Q: The target is YagT, the iron-sulfur-binding subunit of a bacterial xanthine dehydrogenase. Its sequence is: MTIGSQIAVACTVNDGDVRLVLDPRESLLEVLRDRLGLTGAKRGCDHGQCGACTVHLDGRRVLACLTPAVQADDRAVRTIEGVAGPDGALHPMQQAFIEHDALQCGYCTPGQIMSALACVAEGNAHDEATVREYMSGNLCRCGAYPGIVAAVRACAAG

The starting minibinder is: SSPERIFRAYDKLIEKEFGGDKKFAKEVKLRLWPYAEPEEMPELFKKAKEMYEEYKRRRRRRQ

In silico complex, binder last:
Amino acid sequence: MTIGSQIAVACTVNDGDVRLVLDPRESLLEVLRDRLGLTGAKRGCDHGQCGACTVHLDGRRVLACLTPAVQADDRAVRTIEGVAGPDGALHPMQQAFIEHDALQCGYCTPGQIMSALACVAEGNAHDEATVREYMSGNLCRCGAYPGIVAAVRACAAG
Amino acid sequence: SSPERIFRAYDKLIEKEFGGDKKFAKEVKLRLWPYAEPEEMPELFKKAKEMYEEYKRRRRRRQ
């Protein structure tokens, strides 16, 4: 239902029901961070070049800064906050990031983990070159790429 | 950018304080840093130091 220039949206975020009334110009990143307090998705370049804002929409990675929030209507959003298991148990990908030195400063890490999960889920983790190509959309200025690639491959192998 | 520099500064502090326990240092960063705003980093670092002292006490009791 639209009231004035705003649009009603109903979606799930990390399996929780969310109902919002949105301005059509609001990005998914703005809604997640500013309305819902989910700050794991980071502000980076805001024009799609860094990947710090990567989240999942219906199980596929998207750049939240370039995604109109109204596109989440009747869909499922998952952010880094929704990756760990019950009681804070680390996801195998999170454990792999620790084991393979896949993070240093940690700022890019939420987006990297979300892309890494999508890489495995989409079947793009079968060799090092394919993982490297898939993950190249997420910039890491601390030089953790070798560790990130290793973590993705280790998690995909089992 | 300014947020990234703050994260890097606290990464250096983690290495200084916990670098001898490399797995602890990486785990605390993974558990706390992904959800942090730059403004929260001083408090989160203080929490990390408290967790480290408890970790050392548990390890000592097992010996």

Where does it sit?

A: On loops and helices, where the target's nonpolar I80, L90, I98 and Y107 lie among charged R33, K42, E99, D101 and R141. All structures and binding changes here are computed predictions, not observations.

Q: What do R8G and E37S do? Binder R8, in helix 1, rests against target C105 and C142, and loop residue E37 forms a salt bridge with target R33.

A: This mutant is predicted to bind worse, so the start remains the working design. It has no reliable placement, but glycine may loosen the helix, and serine cannot keep the bridge.

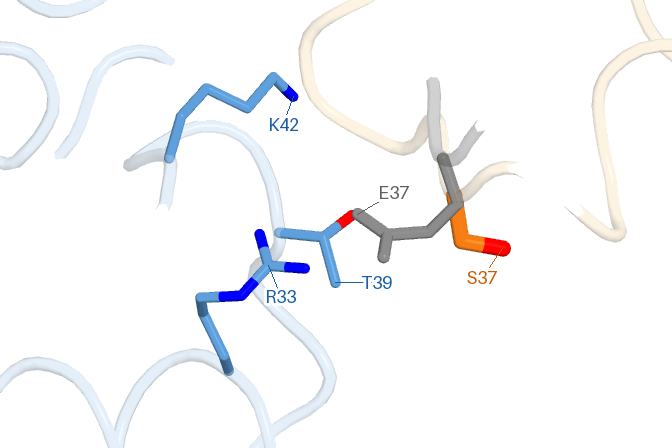
E37S near target R33, T39 and K42, with the old side chain gray, the new orange and target residues blue. These views use one predicted model apiece and draw its polar contacts as dashes; the description keeps to bonds found in a majority of the models.

Q: And P3E, E4R and P34S? In helix 1, P3 and E4 touch target Y107, and E4 pairs with target R141. In helix 2, P34 meets target K42 and P110.

A: Predicted binding is better, and this becomes the working design. E3 bridges to target R33 and S34 lies against target I80. Those contacts may outweigh placing R4 beside the target's likewise positive R141, though no change is isolated.

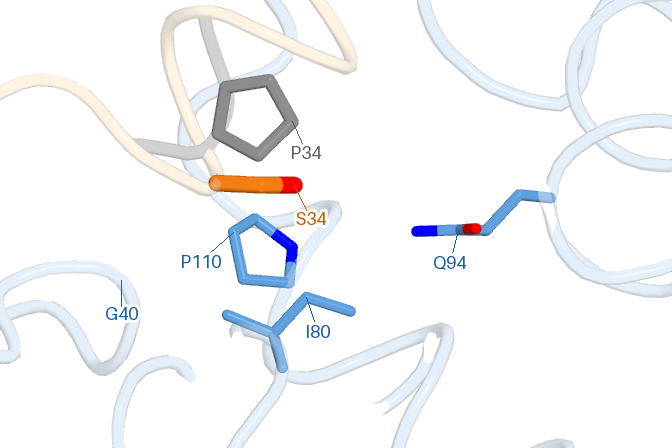
P34S near target I80 and P110.

Q: What about E3F, F7Y and A36D? E3 has that bridge, F7 touches target Y107, and the loop backbone at A36 hydrogen-bonds to target T39.

A: It is predicted to bind worse. Y7 and the D36 backbone bond to target K42, but F3 finds no steady partner, so the lost bridge may be the cost.

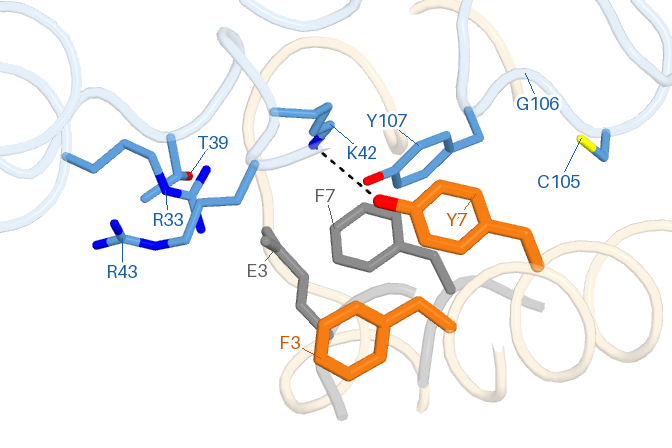
F7Y and E3F near target R33, K42 and Y107.

Q: Suppose E3I comes with R31I? Binder R31, in helix 2, bonds to the target's G88 backbone and leans on its L90.

A: Binding is predicted to be far worse, with no dependable pose. Isoleucine's side chain can supply neither the bridge nor the hydrogen bond, a plausible cause.

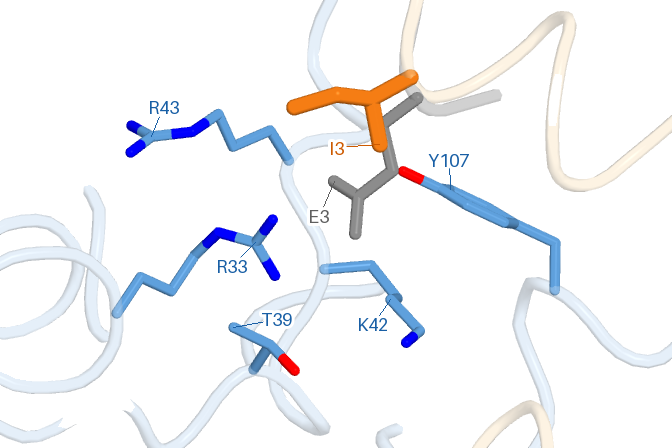
E3I, overlaid on the earlier pose, near target R33 and Y107.

Q: How about R31W with Y35H, where Y35 rests against target E81?

A: This mutant is also predicted to bind far worse. Its contacts are uncertain, but a rigid tryptophan may not reach the target backbone as arginine does.

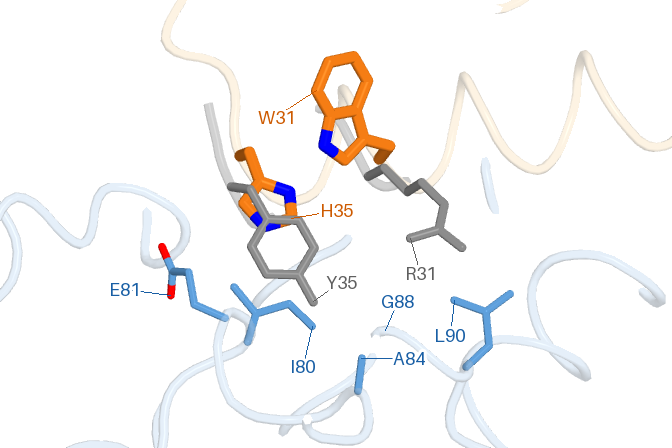
Y35H and R31W near target E81, G88 and L90.

Q: And E3P, R4L, R31Y and Y35E, at positions touching target R33, Y107, G88 and E81 respectively?

A: Far worse binding is predicted, without a settled placement. Disturbing both helices' contacts at once may be responsible.

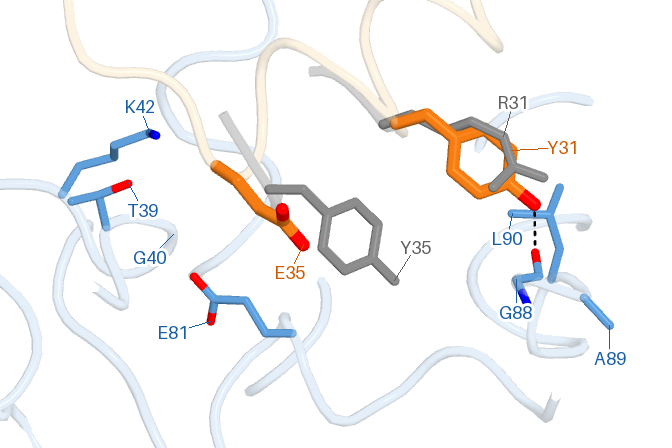
Y35E and R31Y near target E81, G88 and L90.

Q: What of K29Y and A36E? K29, in helix 2, bonds to the target's Q104 backbone, and A36 to its T39.

A: The pair is predicted to bind far worse and cannot be placed reliably. Tyrosine may be a poor substitute for lysine's flexible hydrogen-bond donor.

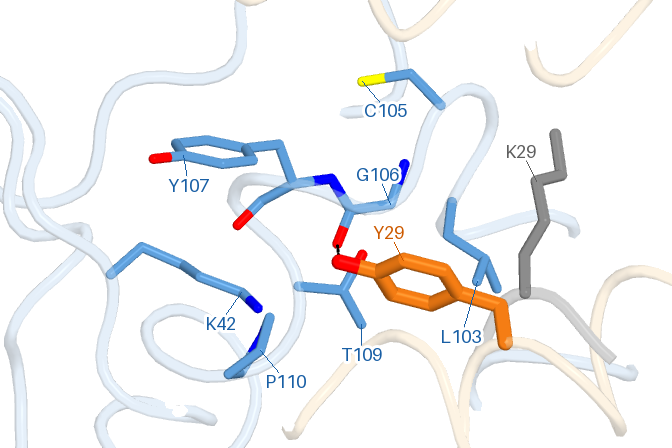
K29Y near target L103, C105 and G106.

Q: Take R4E, R31Q and W33F. R4 lies near target R141, R31 bonds to target G88, and W33, in helix 2, contacts target K42, C105, G106 and Y107.

A: Predicted binding is about the same, so the working design stays. E4 bridges to target R141, Q31 keeps arginine's contacts, and F33 has no steady partner. Gains and losses may cancel.

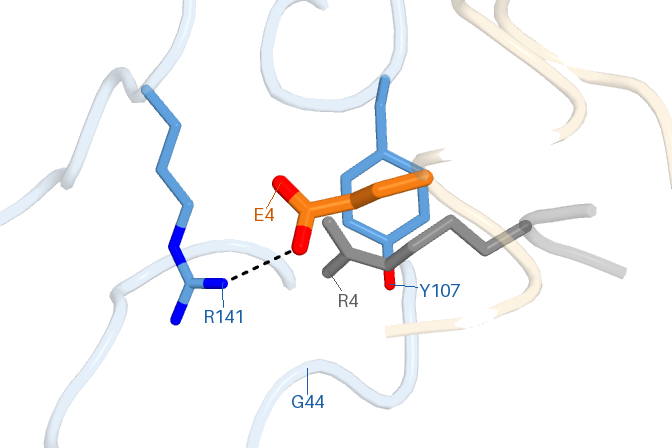
R4E near target Y107 and R141.

Q: And K26W, K29M and R31L? K26 pairs with target D101, and the three bond to the target backbone at L103, Q104 and G88.

A: The mutant is predicted to bind far worse. No trustworthy pose emerges, but these greasier side chains probably cannot replace that row of polar contacts.

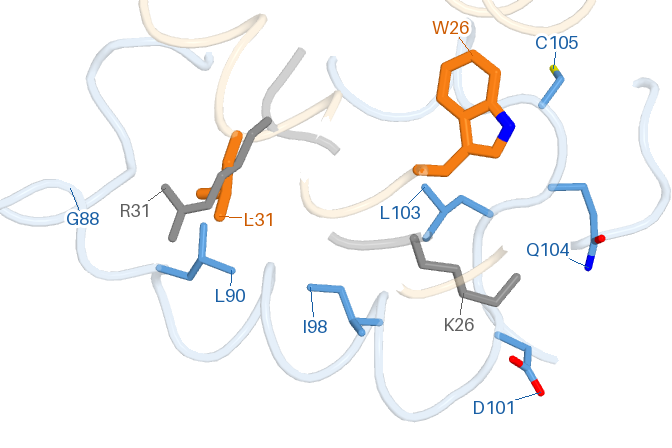
K26W and R31L, overlaid on the earlier pose, near target G88, D101 and L103.

Q: What happens with G20S and W33T? Loop residue G20 has no steady contact, while W33 lies across target G106 and Y107.

A: This is predicted to bind better and becomes the working design. T33 keeps the backbone bond to target K42 and bonds to the target backbone at G106 instead of C105. S20 has no steady partner, so a closer fit by threonine is the likelier, though unproven, reason.

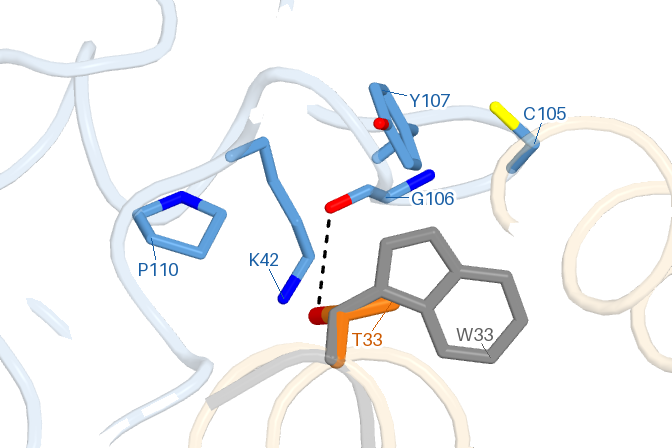
W33T near target K42, C105 and G106.

Q: Then F18M, K22R, K47E and E50K? Only K22, in helix 2, steadily touches the target, pairing with its D101.

A: Better binding is predicted, and all four join the working design. R22 keeps the bridge and binder R8 regains target C105, while M18 in helix 1 and the helix 3 changes make no steady contact. The contacts do not clearly explain the gain.

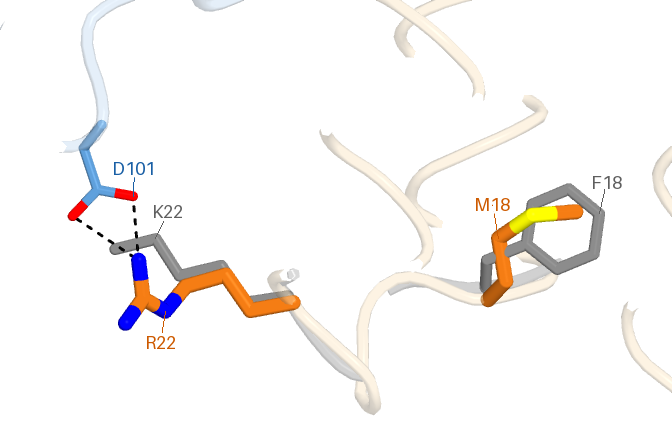
K22R and F18M with target D101.

Q: How do R22E, L30Y and S34Y fare? R22 pairs with target D101, L30 sits against target Q94 and I98, and S34 against target I80.

A: They are predicted to make binding far worse, leaving the pose uncertain. E22 may repel target D101, and the tyrosines may crowd the interface.

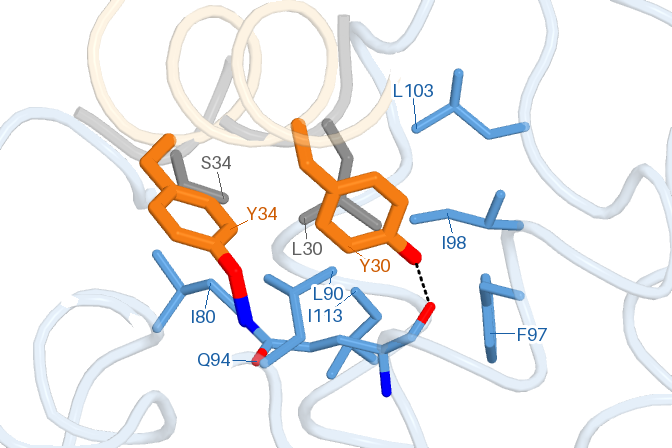
L30Y and S34Y near target I80, Q94 and I98.

Q: And E3D, K23L and E27R? E3 pairs with target R33. In helix 2, K23 pairs with target E99, and E27 touches target L90 and I98.

A: The mutant is predicted to bind far worse. All three positions still touch the target, but both bridges vanish, probably because aspartate is too short and leucine is uncharged.

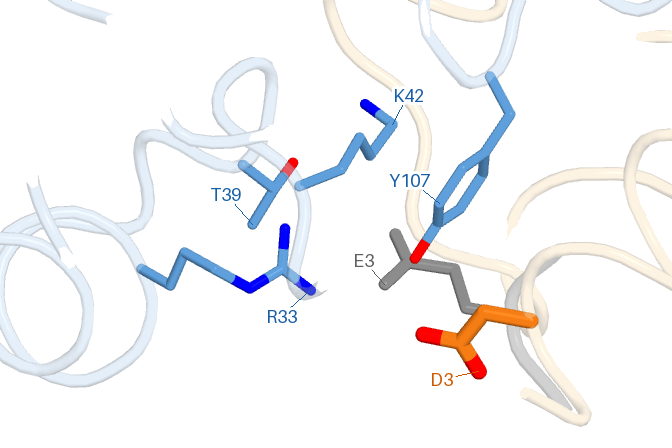
E3D near target R33 and Y107.

Q: What about K23M, T33Y and S34T, where the old residues meet target E99, G106 and I80 respectively?

A: Predicted binding is far worse. T34 gains contacts with target K42, T109 and P110, but Y33 only grazes target C105, and binder positions 3 and 23 lose their bridges. Those losses probably dominate.

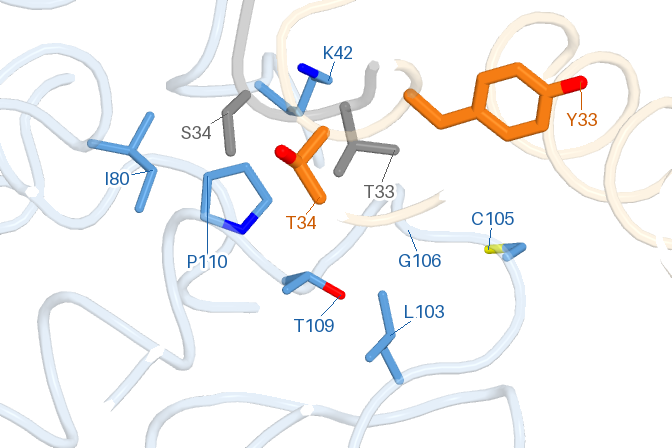
T33Y and S34T near target K42, C105 and P110.

Q: Consider E3M, E27D, R31K and E37D. E3 pairs with target R33, E27 and R31 touch target L90, and E37 skims target G37 and T39.

A: This is predicted to bind far worse. D37 takes over the bridge from position 3, but D27 hardly reaches the target and K31 has no steady contact. Shorter side chains may loosen helix 2 despite keeping their charges.

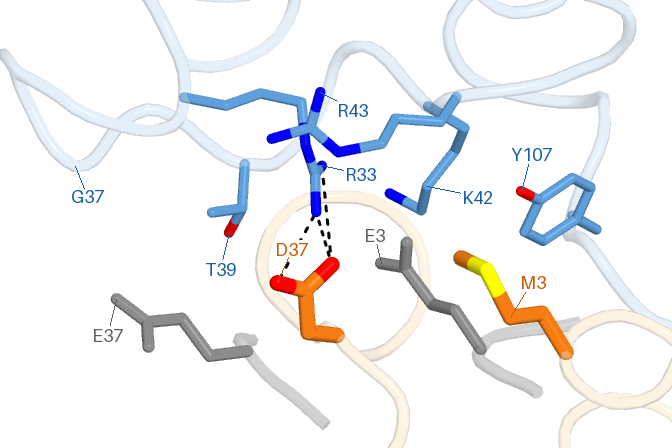
E3M and E37D near target R33, T39 and Y107.

Q: And R8K with T33F? R8 touches target C105, while T33 bonds to target G106 and touches P110 nearby.

A: Worse binding is predicted. K8 loses its contact, and F33 spreads over target C105, G106 and Y107 without the G106 hydrogen bond. Either loss could matter.

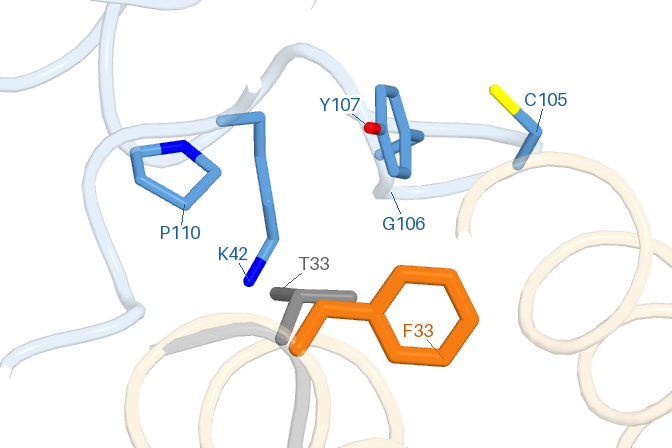
T33F near target C105, G106 and Y107.

Q: What do E3R, L30M and S34N do, at positions meeting target R33, I98 and I80 respectively?

A: The mutant is predicted to bind far worse. M30 reaches more of the target and N34 stays on target I80, but R3 loses the bridge and binder K23 and K26 lose packing. The charge reversal or a shifted helix 2 may be to blame.

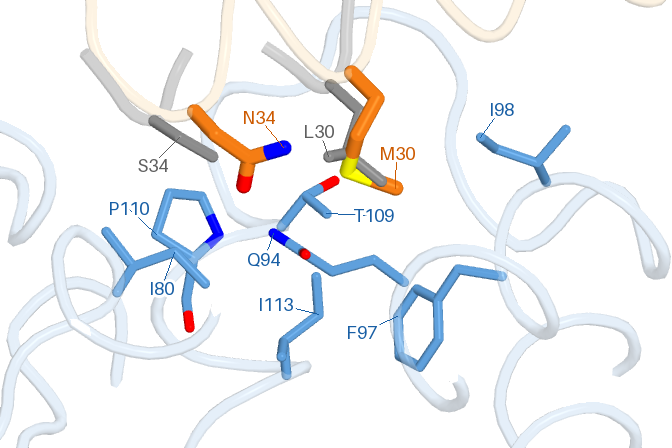
L30M and S34N near target I80, Q94 and I98.

Q: And K29R, L30F, S34F and Y35V, whose old residues touch target Q104, I98, I80 and E81 respectively?

A: Binding is again predicted to be far worse. Both phenylalanines pack broadly, but R29 and V35 only brush the target, and binder K23 loses its bridge. The rings may displace helix 2.

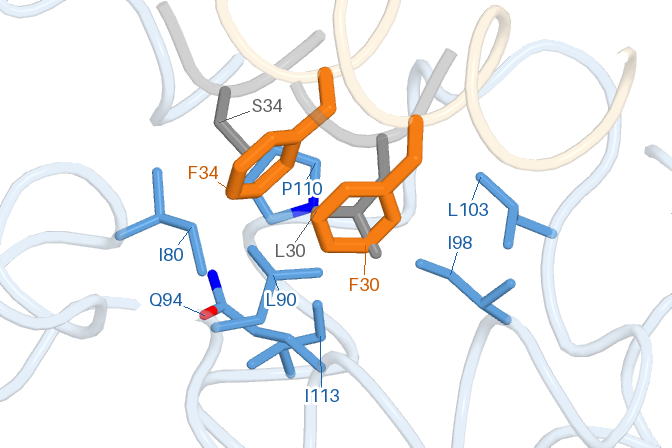
L30F and S34F near target I80, I98 and P110.

Q: Which design comes out best?

A: The working design completed by F18M, K22R, K47E and E50K, which also carries P3E, E4R, P34S, G20S and W33T. It is predicted to bind far better than the start, with a confidently modelled interface. Its sequence is: SSERRIFRAYDKLIEKEMGSDRKFAKEVKLRLTSYAEPEEMPELFKEAKKMYEEYKRRRRRRQ

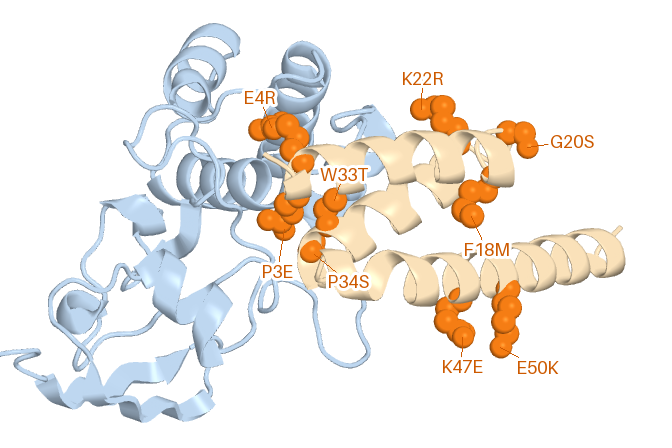
The final complex, target pale blue and binder pale orange, with side chains that differ from the start as orange spheres.

Q: What does this target want from a binder?

A: Changes come in groups, so each preference is an inference. The predictions favor an interface carried by helix 2: positive residues at 22, 23 and 26 facing target E99 and D101, and long hydrogen-bond donors at 29 and 31 reaching the target backbone, with glutamine apparently tolerated at 31. They favor glutamate at 27, leucine at 30, tyrosine at 35, and small hydroxyl side chains, threonine at 33 and serine at 34. Helix 1 adds glutamate at 3 for target R33 and phenylalanine at 7 against target Y107. They disfavor removing or shortening these charged side chains, greasy residues at 31, and aromatic rings at 30, 33 or 34, even where those touch more of the target.